# Fitting an antibody to the helical face of a DUF2249 protein

An aspartate stood out at the centre of this site, set between other acidic residues on a helix and bordered by a hydrophobic patch. It belonged to the target, a DUF2249 domain-containing protein from Pseudomonadota.

Target sequence: MNDLLDLRALPAPEPMERVLDALDSLADGARLRVLLAREPHPLYGILARTGYRWRSEWQDDGCLVTIARNA

Starting antibody Fv: VH: QVQLVQSGAEVKKPGASVKVSCKASGYNKKLRRINWMRQAPGQGLEWMGWIDSKDGKTKYADKFQGRVTFTLDTSISTAYMELSRLRSDDTAVYYCARELKVLRVLRYWGQGTLVTVSS VL: DVVMTQSPLSLPVTLGQPASISCRSSQSVVKSKGNTYLHWYLQKPGQSPQLLIYKVFILASGVPDRFSGSGSGTDFTLKISRVEAEDVGVYYCMQGLYLPYTFGQGTKLEIK

The two are predicted to dock like this:
């Protein structure tokens, strides 16, 4: 499932908490796509330490981060 | 914002049972993992256990094993805690909280339910 | 069970002054480097607990930046750079690495 979660309007640090909440229900093999107003550097540390991989891509008005569980 | 709304205060006699509800609402109404805590008057917080909505798995603190049961009704986004064979020292405010499992932290708390056990 | 020990248990503070609360665990609450399940909650008078800081350092949404957390291993500290009237309440540390999850005894912060 590749639904987009748009969090650009939320003030820090709420976007990170919303991402982590969404990951709790991420199915095996699924991806979470998140659109953020800023690059979420603190999130990346948590993802790395908790078994997730990600890719980020900066767009015109946001940072798109795609997150999945490591194998 | 996620909100957890608990059922109202209860007054019970020793030996009775009580069932407290905890209903989730807000941007994400899924229960995920619901933890239960209690706080006796003037005392600190005590973890009672959790129930995970993914698989219905429960964990109970040893002190409550055999007296407490956690259940879910996911169709109405509600978790329940039932405590049986009540004693006067079960008088406490009972809290539910939804865990952020990645962080193992109790992020969203209910308002609390006072259960008074008196003879 | 992991015992969480807070000090002080009572903390009277003058408005505008800093405050510091210590929490010590009976065993390490670090799962791996950079992955420590130590959290702080505030229970304001008459309210339910609310999350202040998670994973030692990270402020929860809505928590002002005068709050900070530090520590490692078994020794952790919550600091308030300038205490305001709204900070009154009982502060709890909690570990989430081992079951049962356990809380410190609480530190009651009051304005003197």
């Amino acid at each position: 499932m590749n639904d987009l979660l748009d969090l650009r309007a939320l003030p820090a640090p709420e976007p990170m908490e919303r991402v982590l909440d969404a990951l709790d229900s991420l199915a095996d093999g699924a991806r979470l796509r998140v659109l953020l107003a800023r690059e979420p550097h603190p999130l990346y540390g948590i993802l790395a330490r908790t078994g997730y991989r990600w890719r980020s891509e900066w767009q015109d008005d946001g940072c798109l981060v795609t997150i999945a569980r490591n194998a | 914002q996620v909100q957890l709304v608990q059922s109202g205060a209860e007054v019970k006699k020793p030996g009775a049972s009580v069932k407290v509800s905890c209903k989730a609402s807000g941007y994400n109404k899924k229960l995920r993992r619901i933890n239960w805590m209690r706080q006796a008057p003037g005392q600190g917080l005590e973890w009672m256990g959790w129930i995970d909505s993914k698989d219905g798995k429960t964990k109970y603190a040893d002190k409550f094993q055999g007296r407490v049961t956690f259940t879910l009704d996911t169709s109405i986004s509600t978790a329940y805690m039932e405590l049986s064979r009540l004693r006067s020292d079960d008088t406490a405010v009972y809290y539910c909280a939804r865990e952020l499992k990645v962080l193992r932290v109790l992020r969203y708390w209910g308002q609390g339910t006072l259960v008074t056990v008196s003879s | 069970d992991v015992v969480m020990t807070q000090s002080p248990l009572s903390l009277p503070v003058t408005l505008g002054q800093p405050a510091s609360i210590s929490c010590r665990s009976s065993q390490s609450v670090v799962k791996s480097k950079g992955n420590t399940y130590l959290h702080w909650y505030l229970q304001k008078p008459g309210q339910s607990p609310q999350l202040l800081i998670y994973k030692v350092f990270i402020l929860a949404s809505g928590v002002p930046d005068r709050f900070s957390g530090s520590g490692s291993g078994t020794d952790f500290t919550l600091k308030i750079s300038r205490v305001e009237a709204e900070d009154v309440g009982v502060y709890y540390c909690m570990q989430g690495l081992y079951l049962p999850y356990t809380f410190g005894q609480g530190t009651k912060l009051e304005i003197k």

Binder residues are marked HC for the heavy chain or LC for the light chain, and unmarked residues are the target's. Numbering runs sequentially along each chain. Every structure and every effect on binding came from a computational assessment of the interface, and none was measured.

## The heavy-chain loops along the acidic helix

The starting design served as the current lead for step 1, HC V102Y + HC L103I in CDR-H3. HC V102 had rested against L20 and T50 and hydrogen-bonded to D24 through its backbone, while HC L103 had touched L20 and I46. Predicted affinity decreased. The variant could not be placed reliably, so crowding by the tyrosine was only a possible explanation.

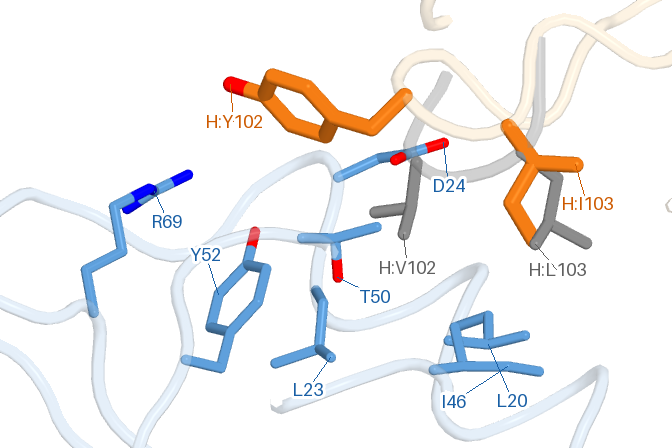
HC V102Y + HC L103I laid onto the earlier pose near L20, D24, I46 and T50, with old side chains gray, new ones orange and target residues blue. Throughout, dashed lines are the polar contacts of just the one model drawn; the discussion ignores those that don't recur across predictions.

Step 2 combined HC N28E + HC V102M, changing the same valine and a CDR-H1 asparagine that had hydrogen-bonded to D21. Modelled affinity appeared lower than the current lead's. The binding geometry was uncertain, although a glutamate beside D21 might have been repelled.

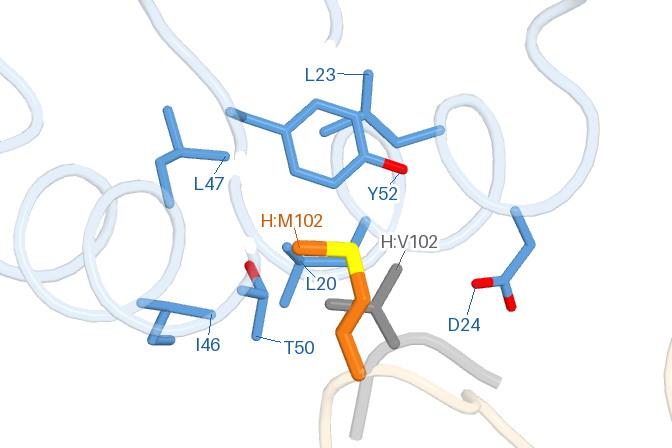
HC V102M with L20, L23, T50 and Y52.

In step 3, HC Y27K + HC L100R replaced a CDR-H1 tyrosine that had leaned on R18 and hydrogen-bonded to D21, and a CDR-H3 leucine that had lain against D21. The computed change in binding was a decrease. No dependable structure emerged to show which substitution was responsible.

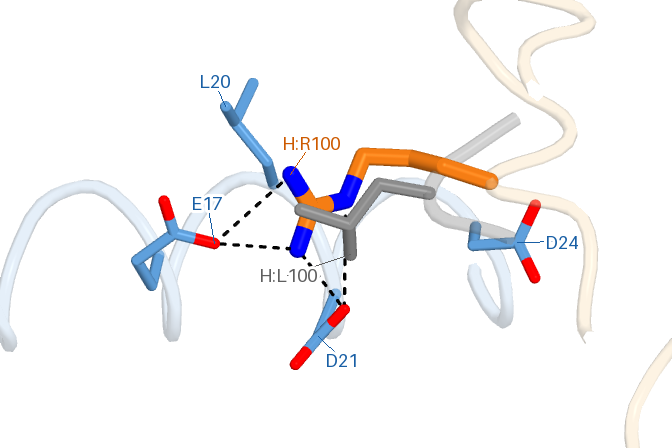
HC L100R with E17, L20, D21 and D24.

Step 4, HC L100N + HC R107Y, altered that leucine and the CDR-H3 arginine that had formed a salt bridge with E17. Benchmarked against the current lead, it ranked lower for predicted binding. Its pose was unresolved, but giving up a positive charge opposite E17 was a plausible cost.

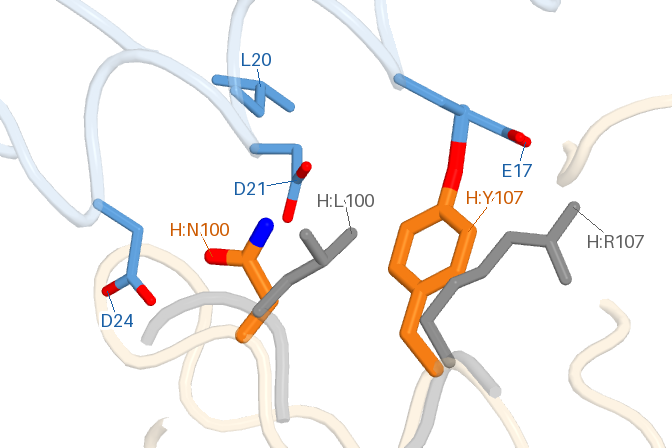
HC L100N + HC R107Y beside E17, L20, D21 and D24.

Step 5 introduced HC Y27H + LC A60H. The tyrosine had contacted R18 and D21, and the CDR-L2 alanine had only grazed P13 and E17. The variant was predicted to perform worse than the current lead. Its placement was too uncertain to suggest why, and the starting design stayed in use.

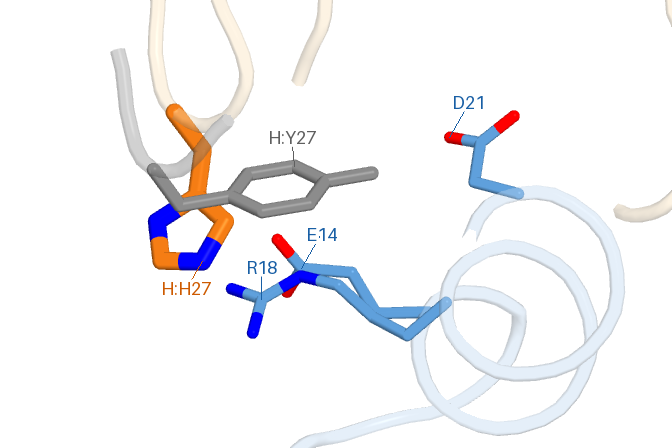
HC Y27H with E14, R18 and D21.

## The hydrophobic patch and its acidic border

Step 6 paired HC L103V + LC I58L. The CDR-H3 leucine had sat against L20 and I46, while the CDR-L2 isoleucine had scarcely reached M16 and I46. Predicted affinity increased greatly, and this variant became the current lead.

HC V103 kept the leucine's partners, and LC L58 settled against M16. Nearby, HC L100 gained L20 and HC V102 gained L23 and Y52, although LC Y54 lost its packing with E17. A shorter side chain may have let CDR-H3 sit closer, or the reshaped light-chain contact may have seated the Fv better. Neither substitution was tested alone.

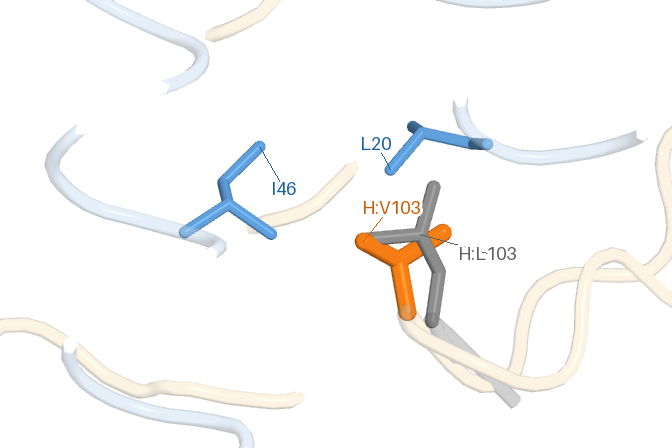
HC L103V with L20 and I46.

Step 7 made the single substitution HC R32L in CDR-H1. The arginine had lain across D21, D24 and S25, with a salt bridge to D21 and hydrogen bonds to S25 and the D21 backbone. Modelled affinity appeared higher, and the substitution was carried forward.

HC L32 retained only the packing against D24 and S25, while HC K30 gained contact with S25. Burying a charge means stripping away water, and the arginine's bonds may not have repaid that cost where HC R98 already paired with D21.

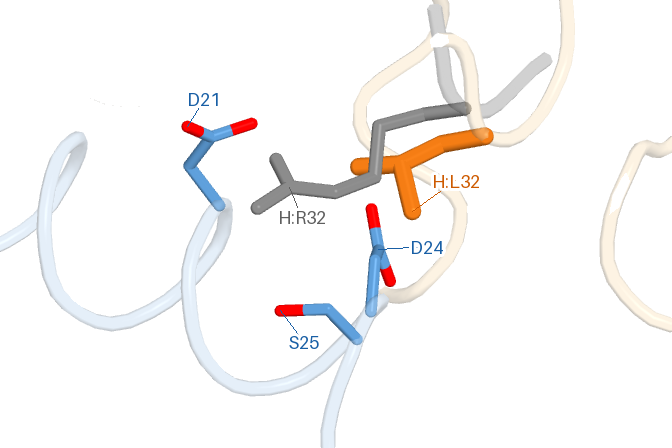
HC R32L with D21, D24 and S25.

Step 8, HC L32F + HC E99Y, changed that leucine, which had touched D24 and S25, and a CDR-H3 glutamate that had skimmed D24. Computed binding showed a large decrease. Both rings kept their predecessors' contacts, but HC K30 lost S25 and HC V102 lost Y52. The added bulk may have shifted the neighbouring residues.

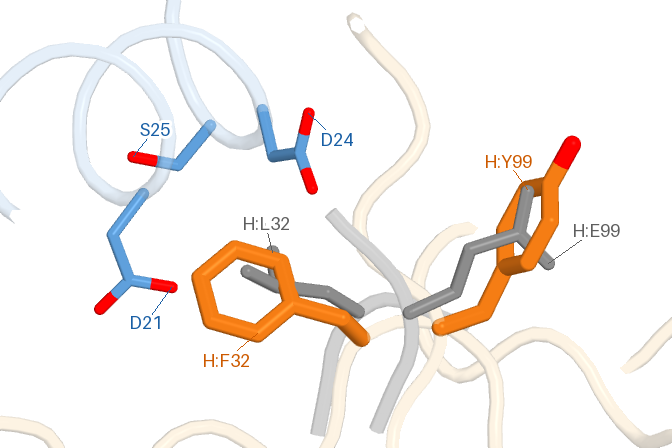
HC L32F + HC E99Y near D21, D24 and S25.

Step 9 tested HC E99Y + LC K33Y, joining the same substitution near D24 to one at a CDR-L1 lysine whose backbone had hydrogen-bonded to R49. Against the current lead, it ranked far lower for predicted binding.

LC Y33 rested on R49 without that bond, and HC Y99 still hardly reached D24. Packing was lost between HC K101 and D24, HC R107 and E17, and LC L58 and M16. Being common to steps 8 and 9 made HC E99Y a suspect, though it was never isolated.

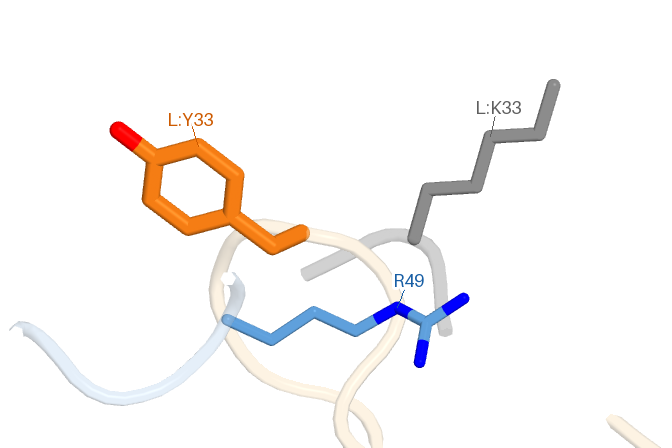
LC K33Y beside R49, with the old binder laid onto the new pose.

Step 10 brought HC K101N + LC Y54L. The CDR-H3 lysine had met D24 through packing and a backbone hydrogen bond, and the framework tyrosine had brushed M16, E17 and L20. In the prediction, the variant performed worse than the current lead. HC N101 preserved the D24 interactions, whereas LC L54 made no consistent contact. The ring may have supported the interface more than its faint contacts implied.

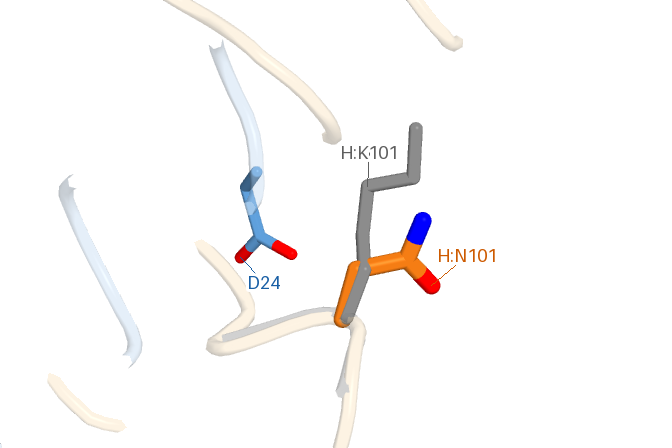
HC K101N with D24.

## The acidic row of E17, D21 and D24

Step 11, HC E99D + HC L100M, changed the glutamate at the edge of D24 and the leucine that by then lay against L20 and D21. Predicted affinity decreased. HC D99 put its negative charge close to D24, HC M100 only skimmed the helix, and HC V102 lost its backbone bond to D24. Repulsion and looser packing could both have contributed.

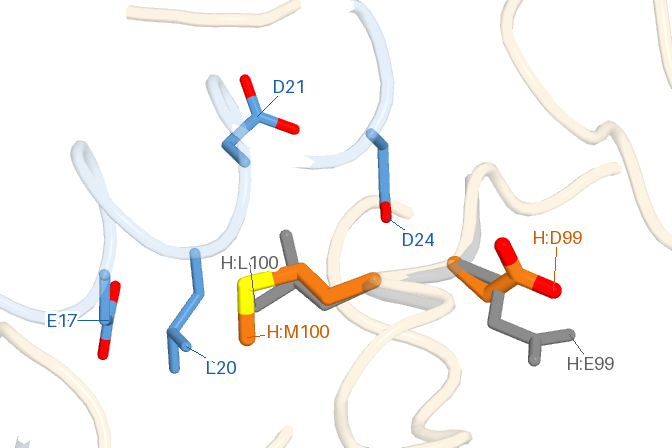
HC E99D + HC L100M with E17, L20, D21 and D24.

Step 12 tested HC L100R alone, again replacing the leucine against L20 and D21. Modelled affinity appeared far lower than the current lead's.

The arginine packed against E17 and L20 and formed salt bridges with E17 and D21, and HC Y108 gained a hydrogen bond to D21. However, HC N28 lost its bond to D21 and HC K101 its packing against D24. The new charge pairs probably did not compensate for burying a long, charged side chain and disturbing its neighbours.

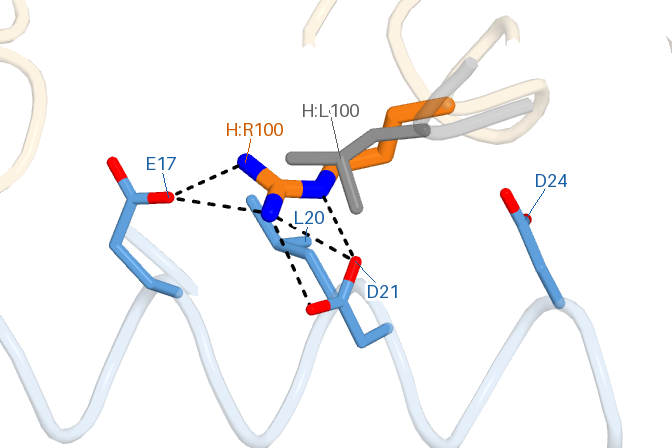
HC L100R among E17, L20, D21 and D24.

Step 13 combined HC L32R + LC A60R. The leucine had contacted D24 and S25, and the alanine had lain just within reach of P13 and E17. The computed change in binding was a decrease. HC R32 recovered its original polar network, HC K30 lost S25, and LC R60 remained peripheral. This agreed with step 7, although the light-chain substitution may have shared the cost.

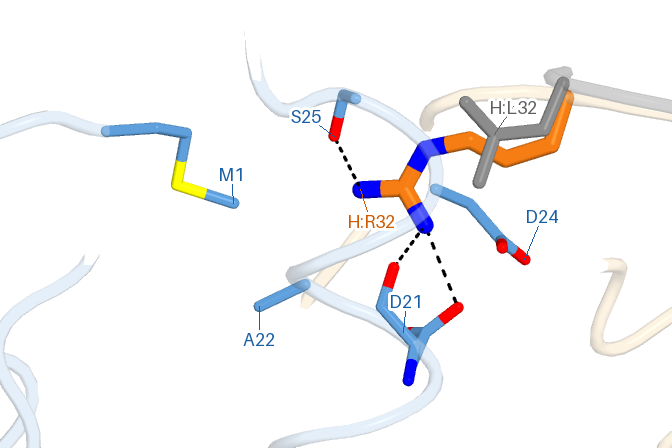
HC L32R with D21, A22, D24 and S25.

Step 14 made HC V102W + HC Y108H in CDR-H3. The valine had nestled among L20, L23, T50 and Y52 with its backbone bonded to D24, while the tyrosine had grazed E17 and D21. Benchmarked against the current lead, the variant ranked far lower for predicted binding. It yielded no trustworthy pose. Tryptophan may have been too large, as tyrosine and methionine may have been, but each came with a second substitution.

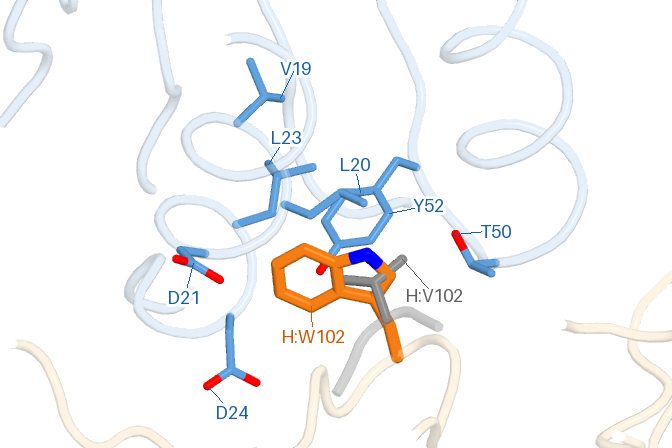
HC V102W with L20, L23, D24, T50 and Y52.

## The rim at R18 and R49 and the surface between

Step 15, HC R107W + LC S61T, replaced the arginine that had packed and paired with E17, and a CDR-L2 serine that had touched E14 and bonded to E17 through its backbone. The variant was predicted to perform far worse than the current lead.

Both new residues hydrogen-bonded to E17, with HC W107 lying against it and LC T61 against P13. The salt bridge was gone, however, and LC L58 lost M16 while HC K30 lost S25. Neutral hydrogen bonds may have been a poor replacement for this charge pair.

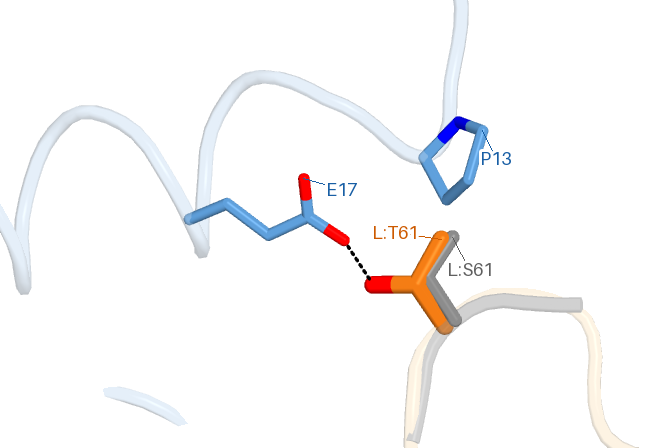
LC S61T near P13 and E17, with the old binder laid onto the new pose.

Step 16 joined HC Y27K + LC K31D. The tyrosine had rested on R18, and the CDR-L1 lysine had made no lasting target contact. Predicted affinity increased, and both substitutions entered the current lead.

Neither new side chain engaged the target steadily. HC Q1 took up contact with R18 and LC N35 bonded to the R49 backbone, while HC L100 lost L20 and LC K33 lost its bond to R49. These exchanges did not clearly explain the gain.

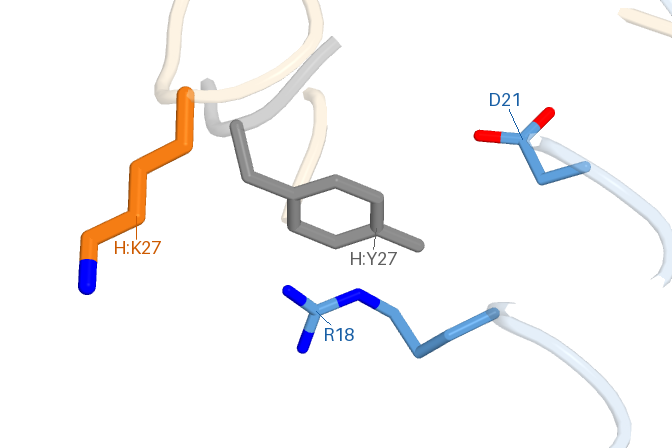
HC Y27K with R18 and D21.

Step 17 introduced HC V103M + LC N35S. The valine had touched L20 and I46, and the CDR-L1 asparagine had packed against R49 and bonded to its backbone. Modelled affinity appeared much lower than the current lead's. HC M103 kept the valine's partners, but LC S35 only brushed R49 and T50. A weaker hold on R49, extra bulk at the hydrophobic patch, or both could have been responsible.

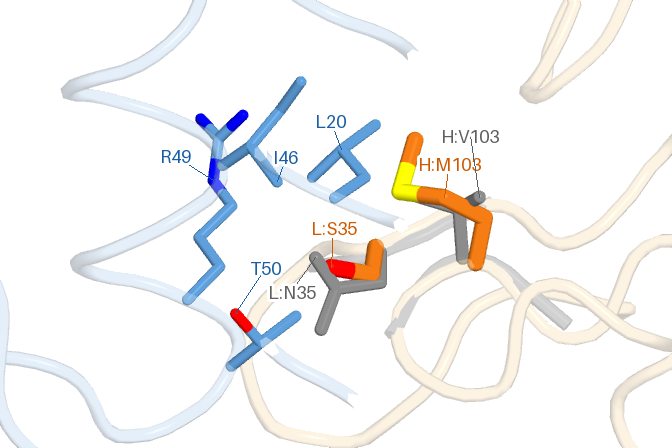
HC V103M + LC N35S with L20, I46, R49 and T50.

Step 18, HC L32K + HC L100F, replaced the leucine against D24 and S25 and the leucine against D21. Computed binding was about unchanged, and the current lead was retained. HC K32 formed a salt bridge with D21 and bonded to its backbone, while HC F100 spread over E17, L20 and D21. The substitutions may each have been neutral, or their effects may have cancelled.

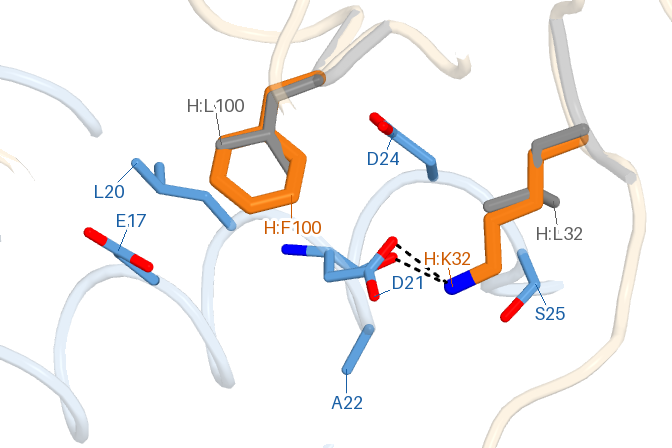
HC L32K + HC L100F with E17, L20, D21, D24 and S25.

## The whole interface

The best design overall came from step 16 and carried HC Y27K + HC R32L + HC L103V + LC K31D + LC I58L. Its predicted binding ranked far above the starting design's, and its interface was modelled with confidence.

Final sequence: VH: QVQLVQSGAEVKKPGASVKVSCKASGKNKKLLRINWMRQAPGQGLEWMGWIDSKDGKTKYADKFQGRVTFTLDTSISTAYMELSRLRSDDTAVYYCARELKVVRVLRYWGQGTLVTVSS VL: DVVMTQSPLSLPVTLGQPASISCRSSQSVVDSKGNTYLHWYLQKPGQSPQLLIYKVFLLASGVPDRFSGSGSGTDFTLKISRVEAEDVGVYYCMQGLYLPYTFGQGTKLEIK

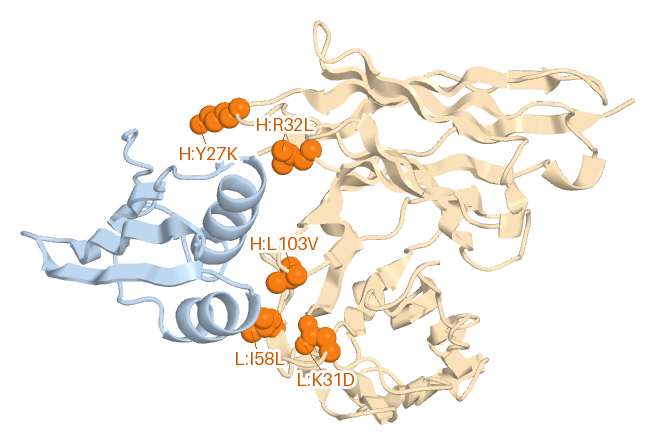
The final complex, with the target pale blue, the binder pale orange and side chains that differ from the start shown as orange spheres.

The predictions favored compact hydrophobic side chains at the patch: HC V102 against L20, L23, T50 and Y52, HC V103 against L20 and I46, and LC L58 against M16. Along the acidic helix, they favored keeping HC R98 paired with D21 and HC R107 with E17. Hydrogen bonds supported these, from HC N28 to D21, from the HC K101 and HC V102 backbones to D24, and from the LC S61 backbone to E17. At the rim, the amide-bearing LC N35 held R49.

Despite the acidic surface, the predictions preferred leucine to arginine at HC 32 and HC 100, the best-isolated lesson of the series. With less certainty, since these substitutions came in pairs, they argued against larger side chains at HC 102 and HC 103, tyrosine or aspartate at HC 99, a neutral residue at HC 107, and smaller ones at LC 35 and LC 54. The favored binder fitted the hydrophobic patch closely without adding a charge opposite every acid.